# Recognizing a helical carrier domain with an antibody

The site on this carrier domain-containing protein from Roseobacteraceae poses a problem of mixed chemistry. Its helices and adjoining loops present hydrophobic side chains close to acidic and basic ones. An antibody must cover the nonpolar surface without stripping water from charges it cannot pair. The structures and binding outcomes described here are computed by a model, not measured.

Target: MADDVRDKVILIVQDTLRAESGRDDLLVAPEDSMDTVPEWDSLNFMRVFLSINEAFEITPDFDDAIHYTSVAKLTDFLREQVT

Starting antibody Fv: VH: EVKLEESGGGLVQPGGSMKLSCATSGFSLSNSIMDWVRQSPEKGLEWVAEIAAPSFLYATYYAESVKGRFTISRDDSKRRVYLQMNTLRAEDTGIYYCTGFELTQFGLTYWGQGTLVTVSA VL: DVVMTQTPLSLPVSLGNQASISCRSSQSLEREYFPSRLHWYLQKPGQSPKLLIYKVSNRYSGVPDRFSGSGSGTDFTLKISRVEAEDLGVYFCSQDSRSPPTFGSGTKLEIK

The predicted pose of the binder on its target:
């Protein structure tokens, strides 16, 4: 269960949504997405996108935005960025 | 030359309306998040509103003190950012700065010179 | 909202001397996997604010190396190693680690 990319994605998304919503008890699970977490909405999508890019040191590319809608999609996308 | 030029400020009575405009040039507006920040002697610098880049469907964010009264918008084809201010109050008095940053930047890297809004009877 | 408290409010200094400005936040600005988003701005007389330091310690483009930032958690410091006349004005810290973004009250750097 040493999935460093997935665990990092979960913590970044969770941290970002807590910072934007003020809900310090918010949890994000591996199966979560914009469809399952109310705070992960279209308003907070930009914050999550930019936070992931910062943490993984990725230059923002809006063509990749489609991968930023769930933990699973993000994890799969980011594994291809990490050698 | 990065240039941000605010206009539309002036004197207005409480309860009135005013629309600020910000003309931009010299940077990629379409890759920028744009903000309004105001400054008064009493409260210092206060963030007011933010509008995201087109890729984020122009999502908007507001300070609680202006939510429901102010509307930020942008017209990238005209290279302009706007702030529609309704139901103005005395505490809205201040210098309003058009500000922003490109998506790869941190902190507010662009600042206009400001336009004064005075809300007084 | 995160309250940013700056000290001192006024800092008289002789040219060539070091100046040190403190900024304290009411909540920790630490975020997991991120540097604190704590920034410093200078507003010279008659001008709008301009970014000096972003994310605690990074100098913005064109900012002289006599400016340095440090700190973590709730306590942050801006230092100017050798104050020059062009450095005079009001310094603001700000944070956007937590929503909404907030600014400090300012520190006026002045001669003597």
């Amino acid at each position: 269960m040493a999935d460093d990319v997935r665990d990092k994605v979960i913590l970044i998304v969770q941290d970002t949504l807590r910072a934007e919503s003020g809900r310090d008890d918010l949890l994000v699970a591996p199966e979560d997405s914009m469809d399952t977490v109310p705070e992960w909405d279209s308003l907070n999508f930009m914050r999550v996108f930019l936070s992931i890019n910062e943490a993984f040191e990725i230059t923002p590319d809006f063509d990749d935005a489609i991968h930023y809608t769930s933990v699973a999609k993000l994890t799969d996308f980011l594994r291809e960025q990490v050698t | 030359e990065v240039k941000l030029e605010e206009s539309g400020g002036g004197l207005v009575q409480p309860g009135g309306s005013m629309k600020l405009s910000c003309a931009t040039s010299g940077f990629s507006l379409s890759n920028s998040i744009m903000d309004w920040v105001r400054q008064s002697p009493e409260k210092g610098l206060e963030w007011v509103a933010e509008i995201a880049a087109p890729s984020f469907l122009y999502a908007t964010y507001y300070a609680e003190s202006v939510k429901g009264r102010f509307t930020i918008s942008r017209d990238d084809s005209k290279r302009r950012v706007y702030l529609q201010m309704n139901t103005l109050r005395a505490e809205d008095t201040g210098i309003y700065y058009c500000t922003g940053f490109e998506l790869t930047q941190f902190g507010l890297t662009y600042w206009g010179q400001g336009t004064l809004v005075t809300v007084s009877a | 909202d995160v309250v940013m408290t700056q000290t001192p409010l006024s800092l008289p200094v002789s040219l060539g001397n070091q100046a040190s400005i403190s900024c304290r936040s009411s909540q920790s600005l630490e975020r997991e996997y991120f540097p604190s988003r704590l920034h410093w701005y200078l507003q010279k007389p008659g001008q709008s604010p301009k970014l000096l330091i972003y994310k605690v310690s990074n100098r913005y483009s064109g900012v002289p190396d006599r400016f340095s930032g440090s700190g973590s958690g709730t306590d942050f410091t801006l230092k100017i190693s050798r104050v020059e006349a062009e450095d005079l004005g009001v310094y603001f810290c700000s944070q956007d680690s937590r929503s909404p973004p907030t600014f400090g009250s300012g520190t006026k750097l002045e001669i003597k």

H: and L: mark the antibody's heavy and light chains, each numbered sequentially, and residues without a prefix belong to the target.

In the starting model, the heavy chain covers a hydrophobic patch formed by F45, M46, F49 and F62. The light chain follows the helix from K8 to E20 and reaches across to E54, which forms salt bridges with L:R37 and L:K55. Each trial is compared with the working design, the best found up to that point, which is initially the starting antibody.

## Trial 1: H:I33F and H:F56I

The H:I33F and H:F56I changes are predicted to hurt binding severely. Originally, H:I33 in CDR-H1 rests on M46, while the H:F56 ring in CDR-H2 lies against F45, M46, F49 and F62. The variant cannot be placed reliably on the target. Added bulk at H:33, loss of the flat ring at H:56, or both could be responsible.

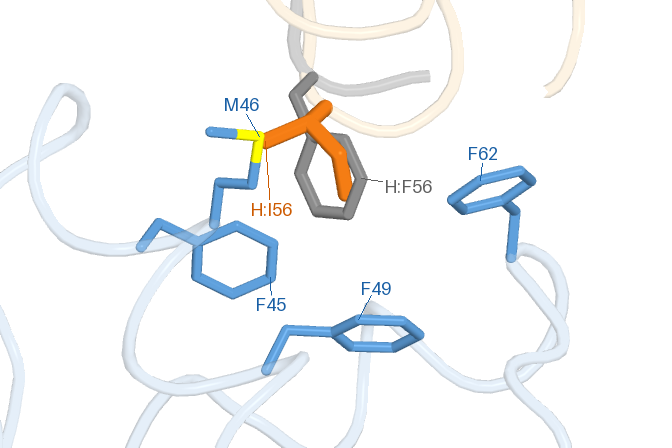
H:F56I laid onto the earlier design's pose beside F45, M46, F49 and F62, with the old side chain gray, the new one orange and target residues blue. In every panel, a dashed line is a polar contact in that particular model; the description keeps to bonds found in a majority of the models.

## Trial 2: L:R31Q and L:E32Y

On this prediction, L:R31Q with L:E32Y would make binding little different. In CDR-L1, L:R31 forms a salt bridge with D15, hydrogen-bonds to T16 and touches A19, whereas glutamine only grazes D15. However, L:Y32 settles against L11 and D15, which the glutamate hardly reaches, and L:R37 gains a hydrogen bond to S51. These gains may offset the loss. Neither change is kept.

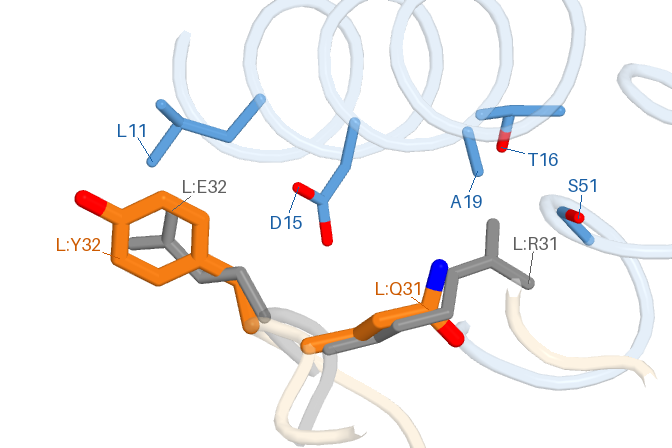
L:R31Q and L:E32Y with L11, D15, T16, A19 and S51.

## Trial 3: H:S28D

It seems from the model that H:S28D is inconsequential for binding. Neither serine nor aspartate at this CDR-H1 position makes lasting contact with the target, so the added charge presumably stays in water. The working design keeps its serine.

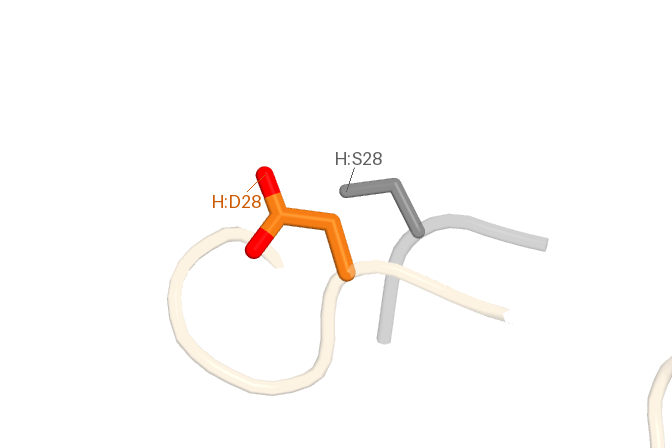
H:S28D, with no target residue close enough to be drawn.

## Trial 4: H:F56M

H:F56M is expected to weaken binding greatly. The model finds no dependable binding arrangement, and here the ring that covers F45, M46, F49 and F62 is the only thing replaced. Methionine is hydrophobic too, but like isoleucine it lacks a broad, rigid face. This patch probably selects for shape as well as nonpolar character.

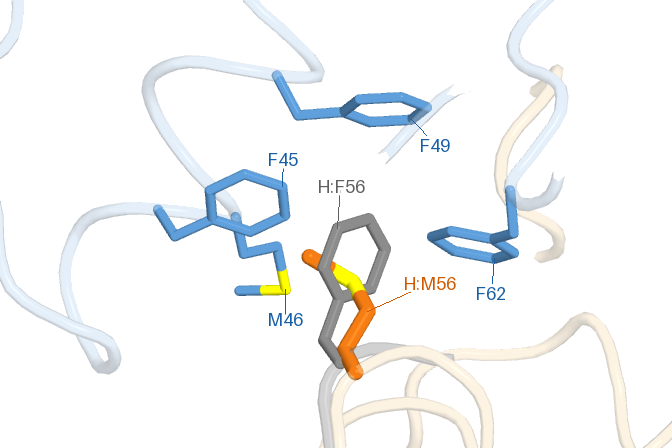
H:F56M beside F45, M46, F49 and F62.

## Trial 5: L:P35S and L:S99R

The L:P35S and L:S99R changes are neutral for predicted binding. In CDR-L3, L:R99 preserves the serine's backbone hydrogen bond to A19 and adds a salt bridge to E20. In CDR-L1, L:S35 loses the proline's faint contact with E54, while L:E32 gains a backbone hydrogen bond to D15. The new ion pair may barely repay the cost of shedding water. Neither change is carried forward.

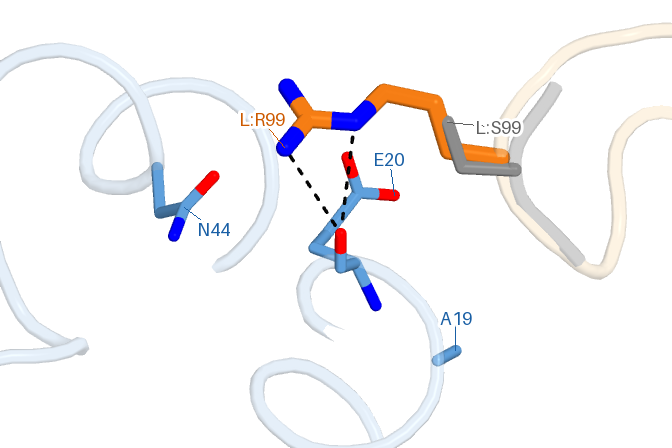
L:S99R with A19, E20 and N44.

## Trial 6: H:F56Y and L:Y33F

According to the prediction, H:F56Y with L:Y33F would make binding weaker. One change adds a hydroxyl to the ring on the hydrophobic patch, and the other removes one from the CDR-L1 ring lying against K8, L11 and I12. No trustworthy pose emerges. A polar group may be hard to accommodate near F45 and F49, but this pairing cannot separate the two effects.

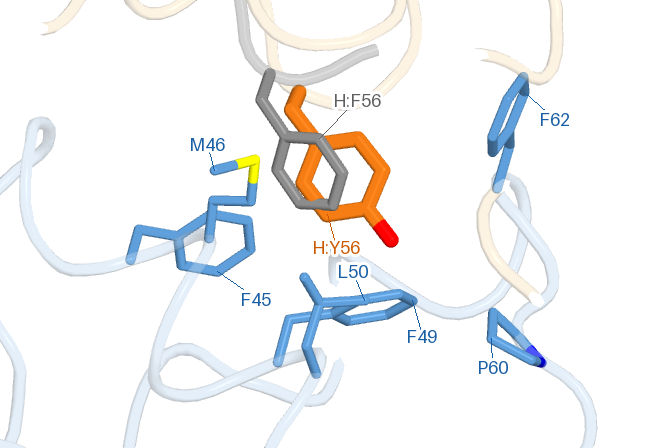
H:F56Y among F45, M46, F49, L50, P60 and F62.

## Trial 7: H:I33V and H:E50V

Placed in the working design, H:I33V and H:E50V appear inconsequential for modelled binding. The smaller H:V33 still reaches M46. In CDR-H2, H:V50 gives up the glutamate's salt bridge to R47 and only brushes L43, while H:N31 meets F62 and H:A59 meets S42. The bridge seems dispensable in this combination, perhaps because new packing compensates. The starting antibody remains the working design.

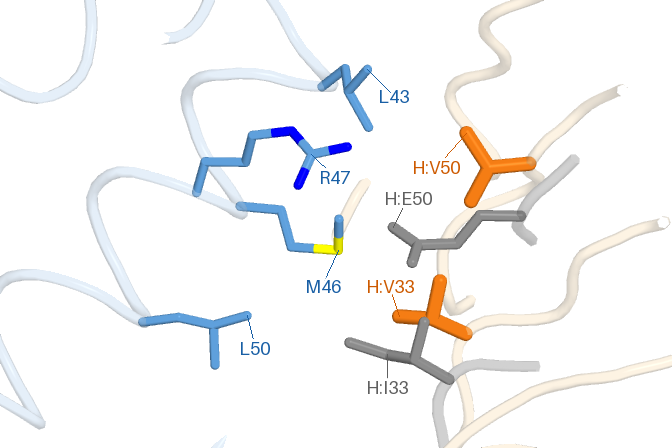
H:I33V and H:E50V with L43, M46, R47 and L50.

## Trial 8: H:S55A and H:L103E

H:S55A with H:L103E is expected to improve binding. In CDR-H2, alanine keeps the serine's contact with F62 while offering a less polar surface. In CDR-H3, H:E103 lies against P60, where leucine only skims L50 and P60.

The neighbors shift as well. H:I33 and H:A53 reach F62 and H:F56 reaches A65, while the H:A52 contact with M46, the H:T104 contact with P60 and the L:S99 hydrogen bond to A19 disappear. Closer packing around F62 may explain the gain, though neither change can be credited alone. Both enter the working design.

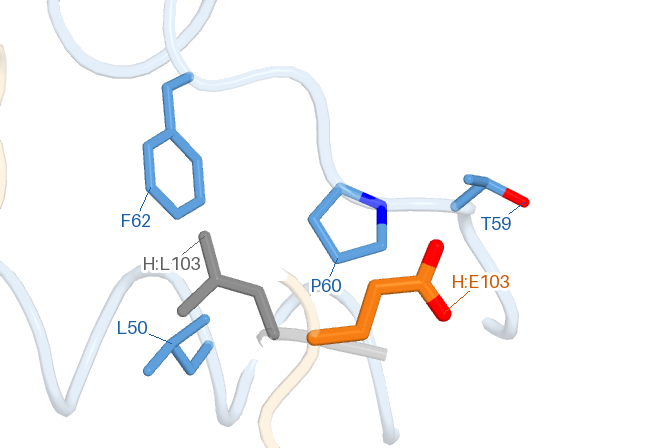
H:L103E with L50, T59, P60 and F62.

## Trial 9: L:F34L

The L:F34L change is predicted to help binding. Phenylalanine at this CDR-L1 position spans I12, S51, E54 and A55, and leucine retains all but I12. H:A52 returns to M46, L:S99 recovers its hydrogen bond to A19 and L:E32 rests on D15, although H:I33 leaves F62 and H:F56 leaves A65. The smaller side chain may let the light chain seat more comfortably against the helices. L:L34 joins the working design.

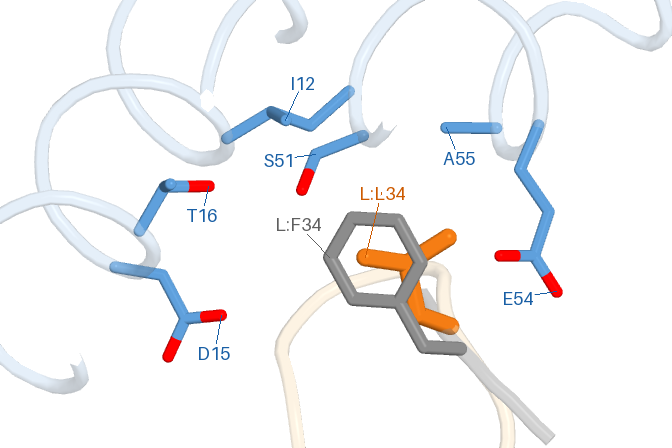
L:F34L with I12, D15, T16, S51, E54 and A55.

## Trial 10: H:S30G and L:Y33F

On this prediction, H:S30G with L:Y33F would leave binding about the same. H:30 in CDR-H1 remains at the fringe of F62, and L:F33 covers K8, L11 and I12 as tyrosine does. The framework residue H:Y61 loses its M46 contact and its hydrogen bond to the L43 backbone, at no evident net cost. The L:Y33 hydroxyl seems unnecessary, which points toward H:F56Y as the liability in trial 6. Neither change is kept.

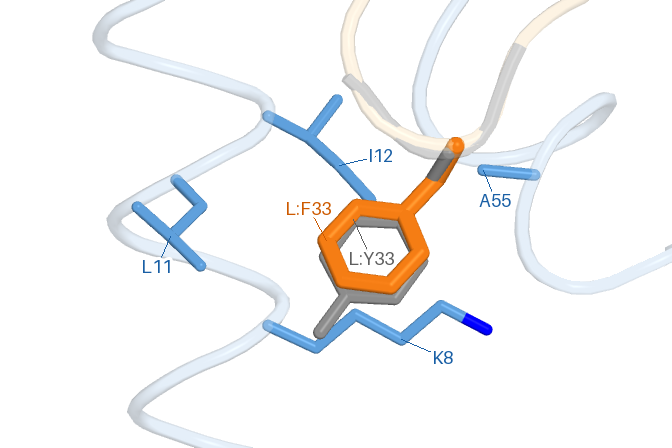
L:Y33F with K8, L11, I12 and A55.

## Trial 11: L:E32R and L:S99G

It seems that L:E32R and L:S99G together matter little to computed binding. L:R32 keeps the backbone hydrogen bond to D15 and extends to L11, but forms no salt bridge. L:G99 loses contact with E20 yet still hydrogen-bonds to A19, and H:Y61 again loses its M46 contact and L43 hydrogen bond. Both changed positions bond through the main chain, which may explain their tolerance of different side chains. The working design stands.

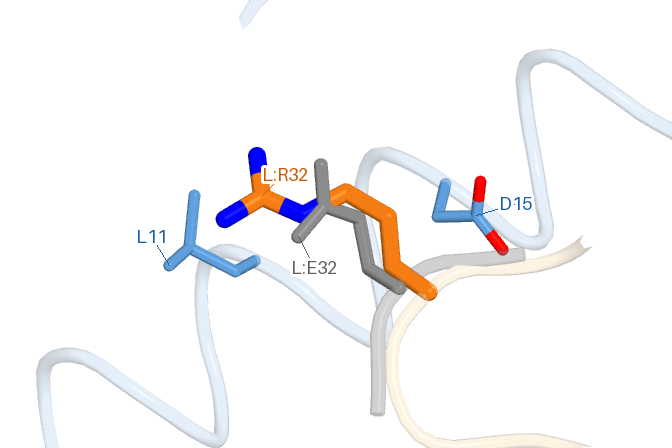
L:E32R beside L11 and D15.

## Trial 12: H:I33V and H:E103L

H:I33V with H:E103L is expected to strengthen binding. In the current working design, H:E103 no longer holds a stable target contact, whereas the restored leucine lies against L50 and F62. H:V33 maintains contact with M46, though H:Y61 loses its own.

Leucine plausibly suits these nonpolar neighbors better than a carboxylate does. Yet the opposite change is part of the gain in trial 8, so the surrounding residues may matter, and valine's share is unresolved. Both changes are carried forward.

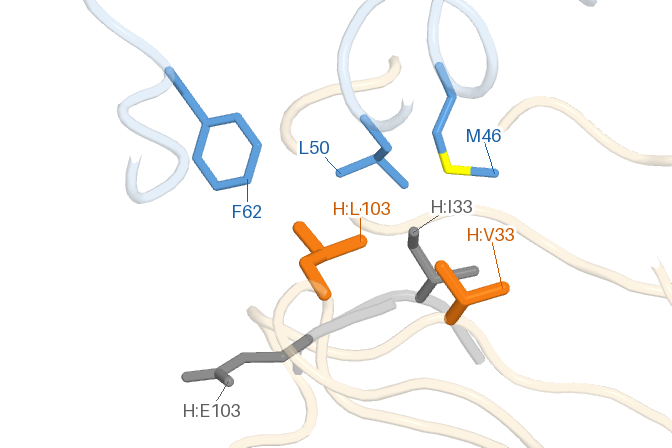
H:E103L and H:I33V with M46, L50 and F62.

## Trial 13: H:A55S and H:L57F

The H:A55S and H:L57F changes are neutral for binding in the model. Serine touches F62 much as alanine does, and neither side chain at H:57, also in CDR-H2, engages the target consistently. Alanine's lower polarity therefore seems to matter little in this setting. The working design keeps H:A55 and H:L57.

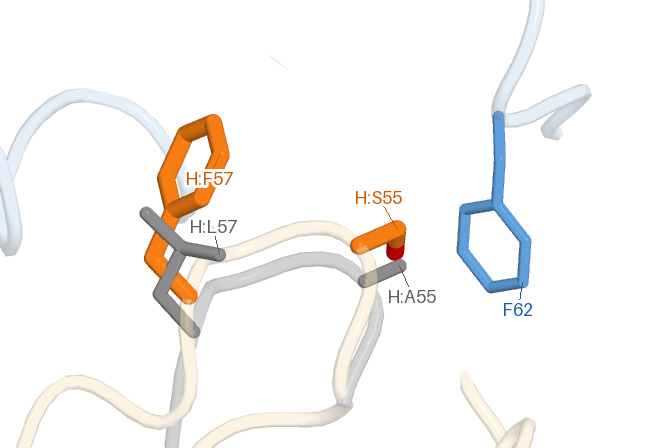
H:A55S and H:L57F with F62.

## Trial 14: H:F101L and L:R31G

By this prediction, H:F101L with L:R31G would make binding much weaker. Glycine forfeits the arginine's salt bridge to D15, hydrogen bond to T16 and contact with A19. L:E32 also loses its packing on D15, and L:L34 slips from E54. In CDR-H3, H:L101 loses the phenylalanine's slight contact with R47. A new salt bridge between L:R98 and D24 and the return of H:Y61 to M46 do not compensate.

Glutamine at L:31 is tolerated alongside L:Y32 in trial 2, so the penalty may reflect uncompensated losses, a floppier loop, or a structural role for H:F101.

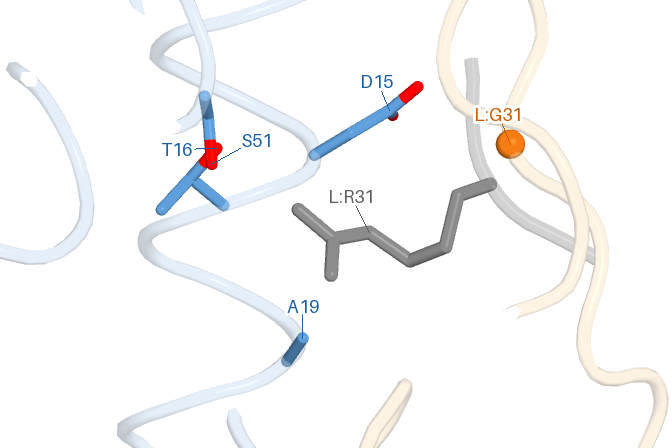
L:R31G with D15, T16, A19 and S51.

## Trial 15: L:L34F and L:S97T

In the working design, L:L34F with L:S97T appears strongly unfavorable to predicted binding. The ring regains I12, but L:R31 loses A19, and L:E32 loses both its packing and its backbone hydrogen bond at D15. L:97 in CDR-L3 only grazes A19 as either serine or threonine. The bulkier L:F34 may disturb the seating of CDR-L1, consistent with trial 9, although threonine could contribute.

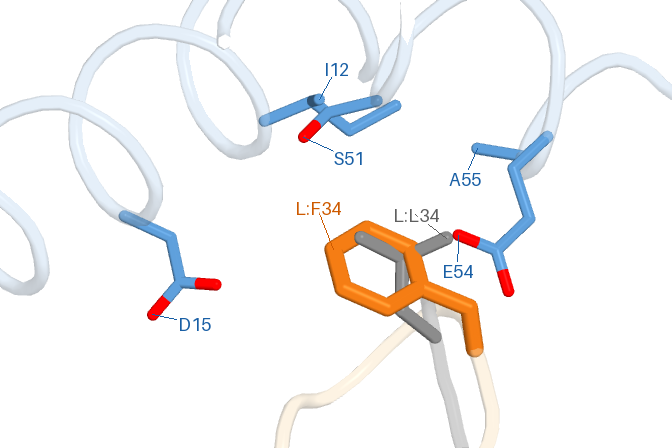
L:L34F with I12, D15, S51, E54 and A55.

## Trial 16: H:L57F

H:L57F is expected to leave binding as it is. Although it adjoins H:F56, this position makes no persistent target contact with either leucine or phenylalanine. Extra hydrophobic surface presumably earns nothing unless the target covers it. The change is set aside.

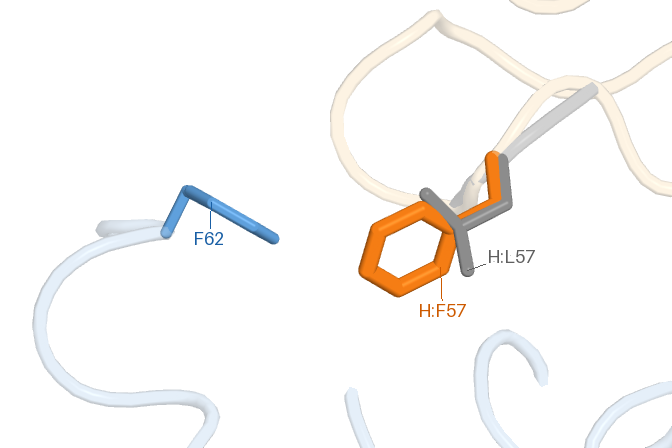
H:L57F with F62.

## Trial 17: H:A55S and L:P101L

The H:A55S and L:P101L changes have little effect on predicted binding. H:55 again meets F62 with either small side chain, and L:101 in CDR-L3 has no sustained target contact as proline or leucine. With the contacts essentially unchanged, so is the computed result, and neither change is adopted.

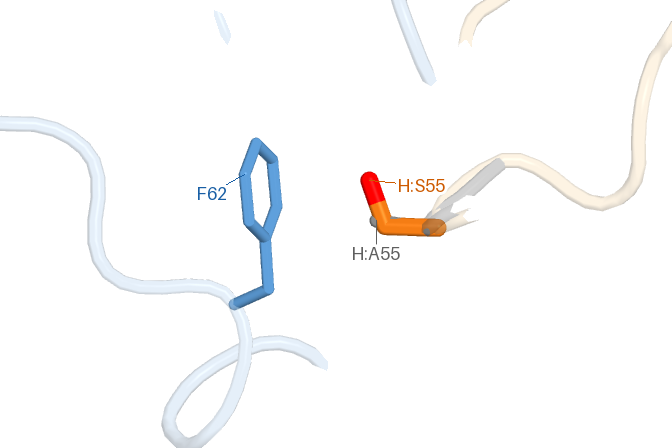
H:A55S beside F62.

## Trial 18: H:S28D and L:L34F

On this prediction, H:S28D with L:L34F would make binding far weaker. H:D28 remains out of contact, and L:F34 touches the same S51, E54 and A55 as leucine, so the contacts do not explain the drop. Since H:S28D alone is neutral in trial 3, and leucine is favored at L:34 in trials 9 and 15, the ring is the likelier cause.

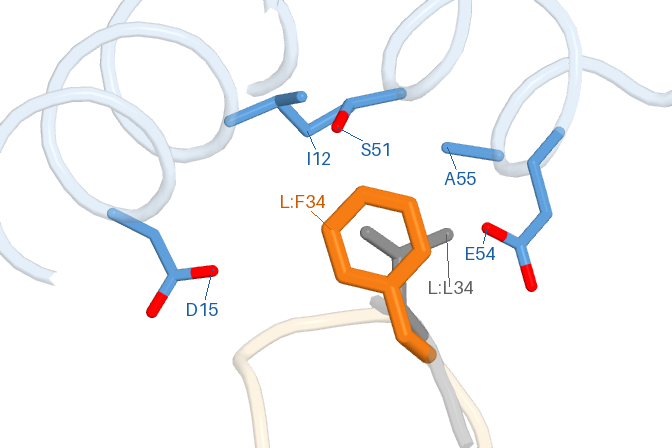
L:L34F with I12, D15, S51, E54 and A55.

## The resulting design

The best design is the one reached in trial 12: VH: EVKLEESGGGLVQPGGSMKLSCATSGFSLSNSVMDWVRQSPEKGLEWVAEIAAPAFLYATYYAESVKGRFTISRDDSKRRVYLQMNTLRAEDTGIYYCTGFELTQFGLTYWGQGTLVTVSA VL: DVVMTQTPLSLPVSLGNQASISCRSSQSLEREYLPSRLHWYLQKPGQSPKLLIYKVSNRYSGVPDRFSGSGSGTDFTLKISRVEAEDLGVYFCSQDSRSPPTFGSGTKLEIK

It differs from the start by H:I33V, H:S55A and L:F34L, with H:103 back at leucine. Its predicted binding is much better than the starting antibody's, and the modelled interface carries moderate confidence.

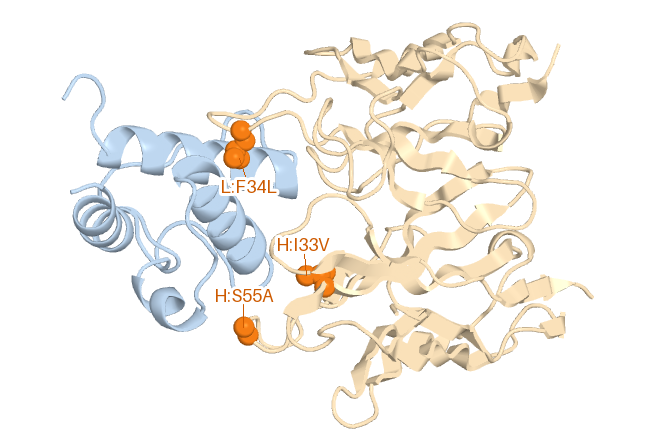
The whole final complex, with the target pale blue, the antibody pale orange and side chains that differ from the start shown as orange spheres.

## What this target wants from a binder

The predictions favor phenylalanine at H:56, against F45, M46, F49 and F62. Around it, they favor valine or isoleucine at H:33 on M46, a small residue at H:55 beside F62 and, in the final setting, leucine at H:103 against L50 and F62.

On the light chain, they favor leucine at L:34 against S51, E54 and A55, and accept either tyrosine or phenylalanine at L:33 over K8, L11 and I12. L:R31 supplies polar contacts with D15 and T16 that seem worth keeping unless others replace them. L:R37 and L:K55 pair with E54 in both the starting and final models, but their importance is untested. L:32 and L:99 bond through the backbone and accept varied side chains.

The clearest things to avoid, on these predictions, are methionine at H:56 and phenylalanine at L:34. Isoleucine or tyrosine at H:56, phenylalanine at H:33, leucine at H:101 and glycine at L:31 are also suspect, though each is tested only alongside another change. Added charge or bulk at positions out of the target's reach, such as H:28 and H:57, brings no predicted benefit.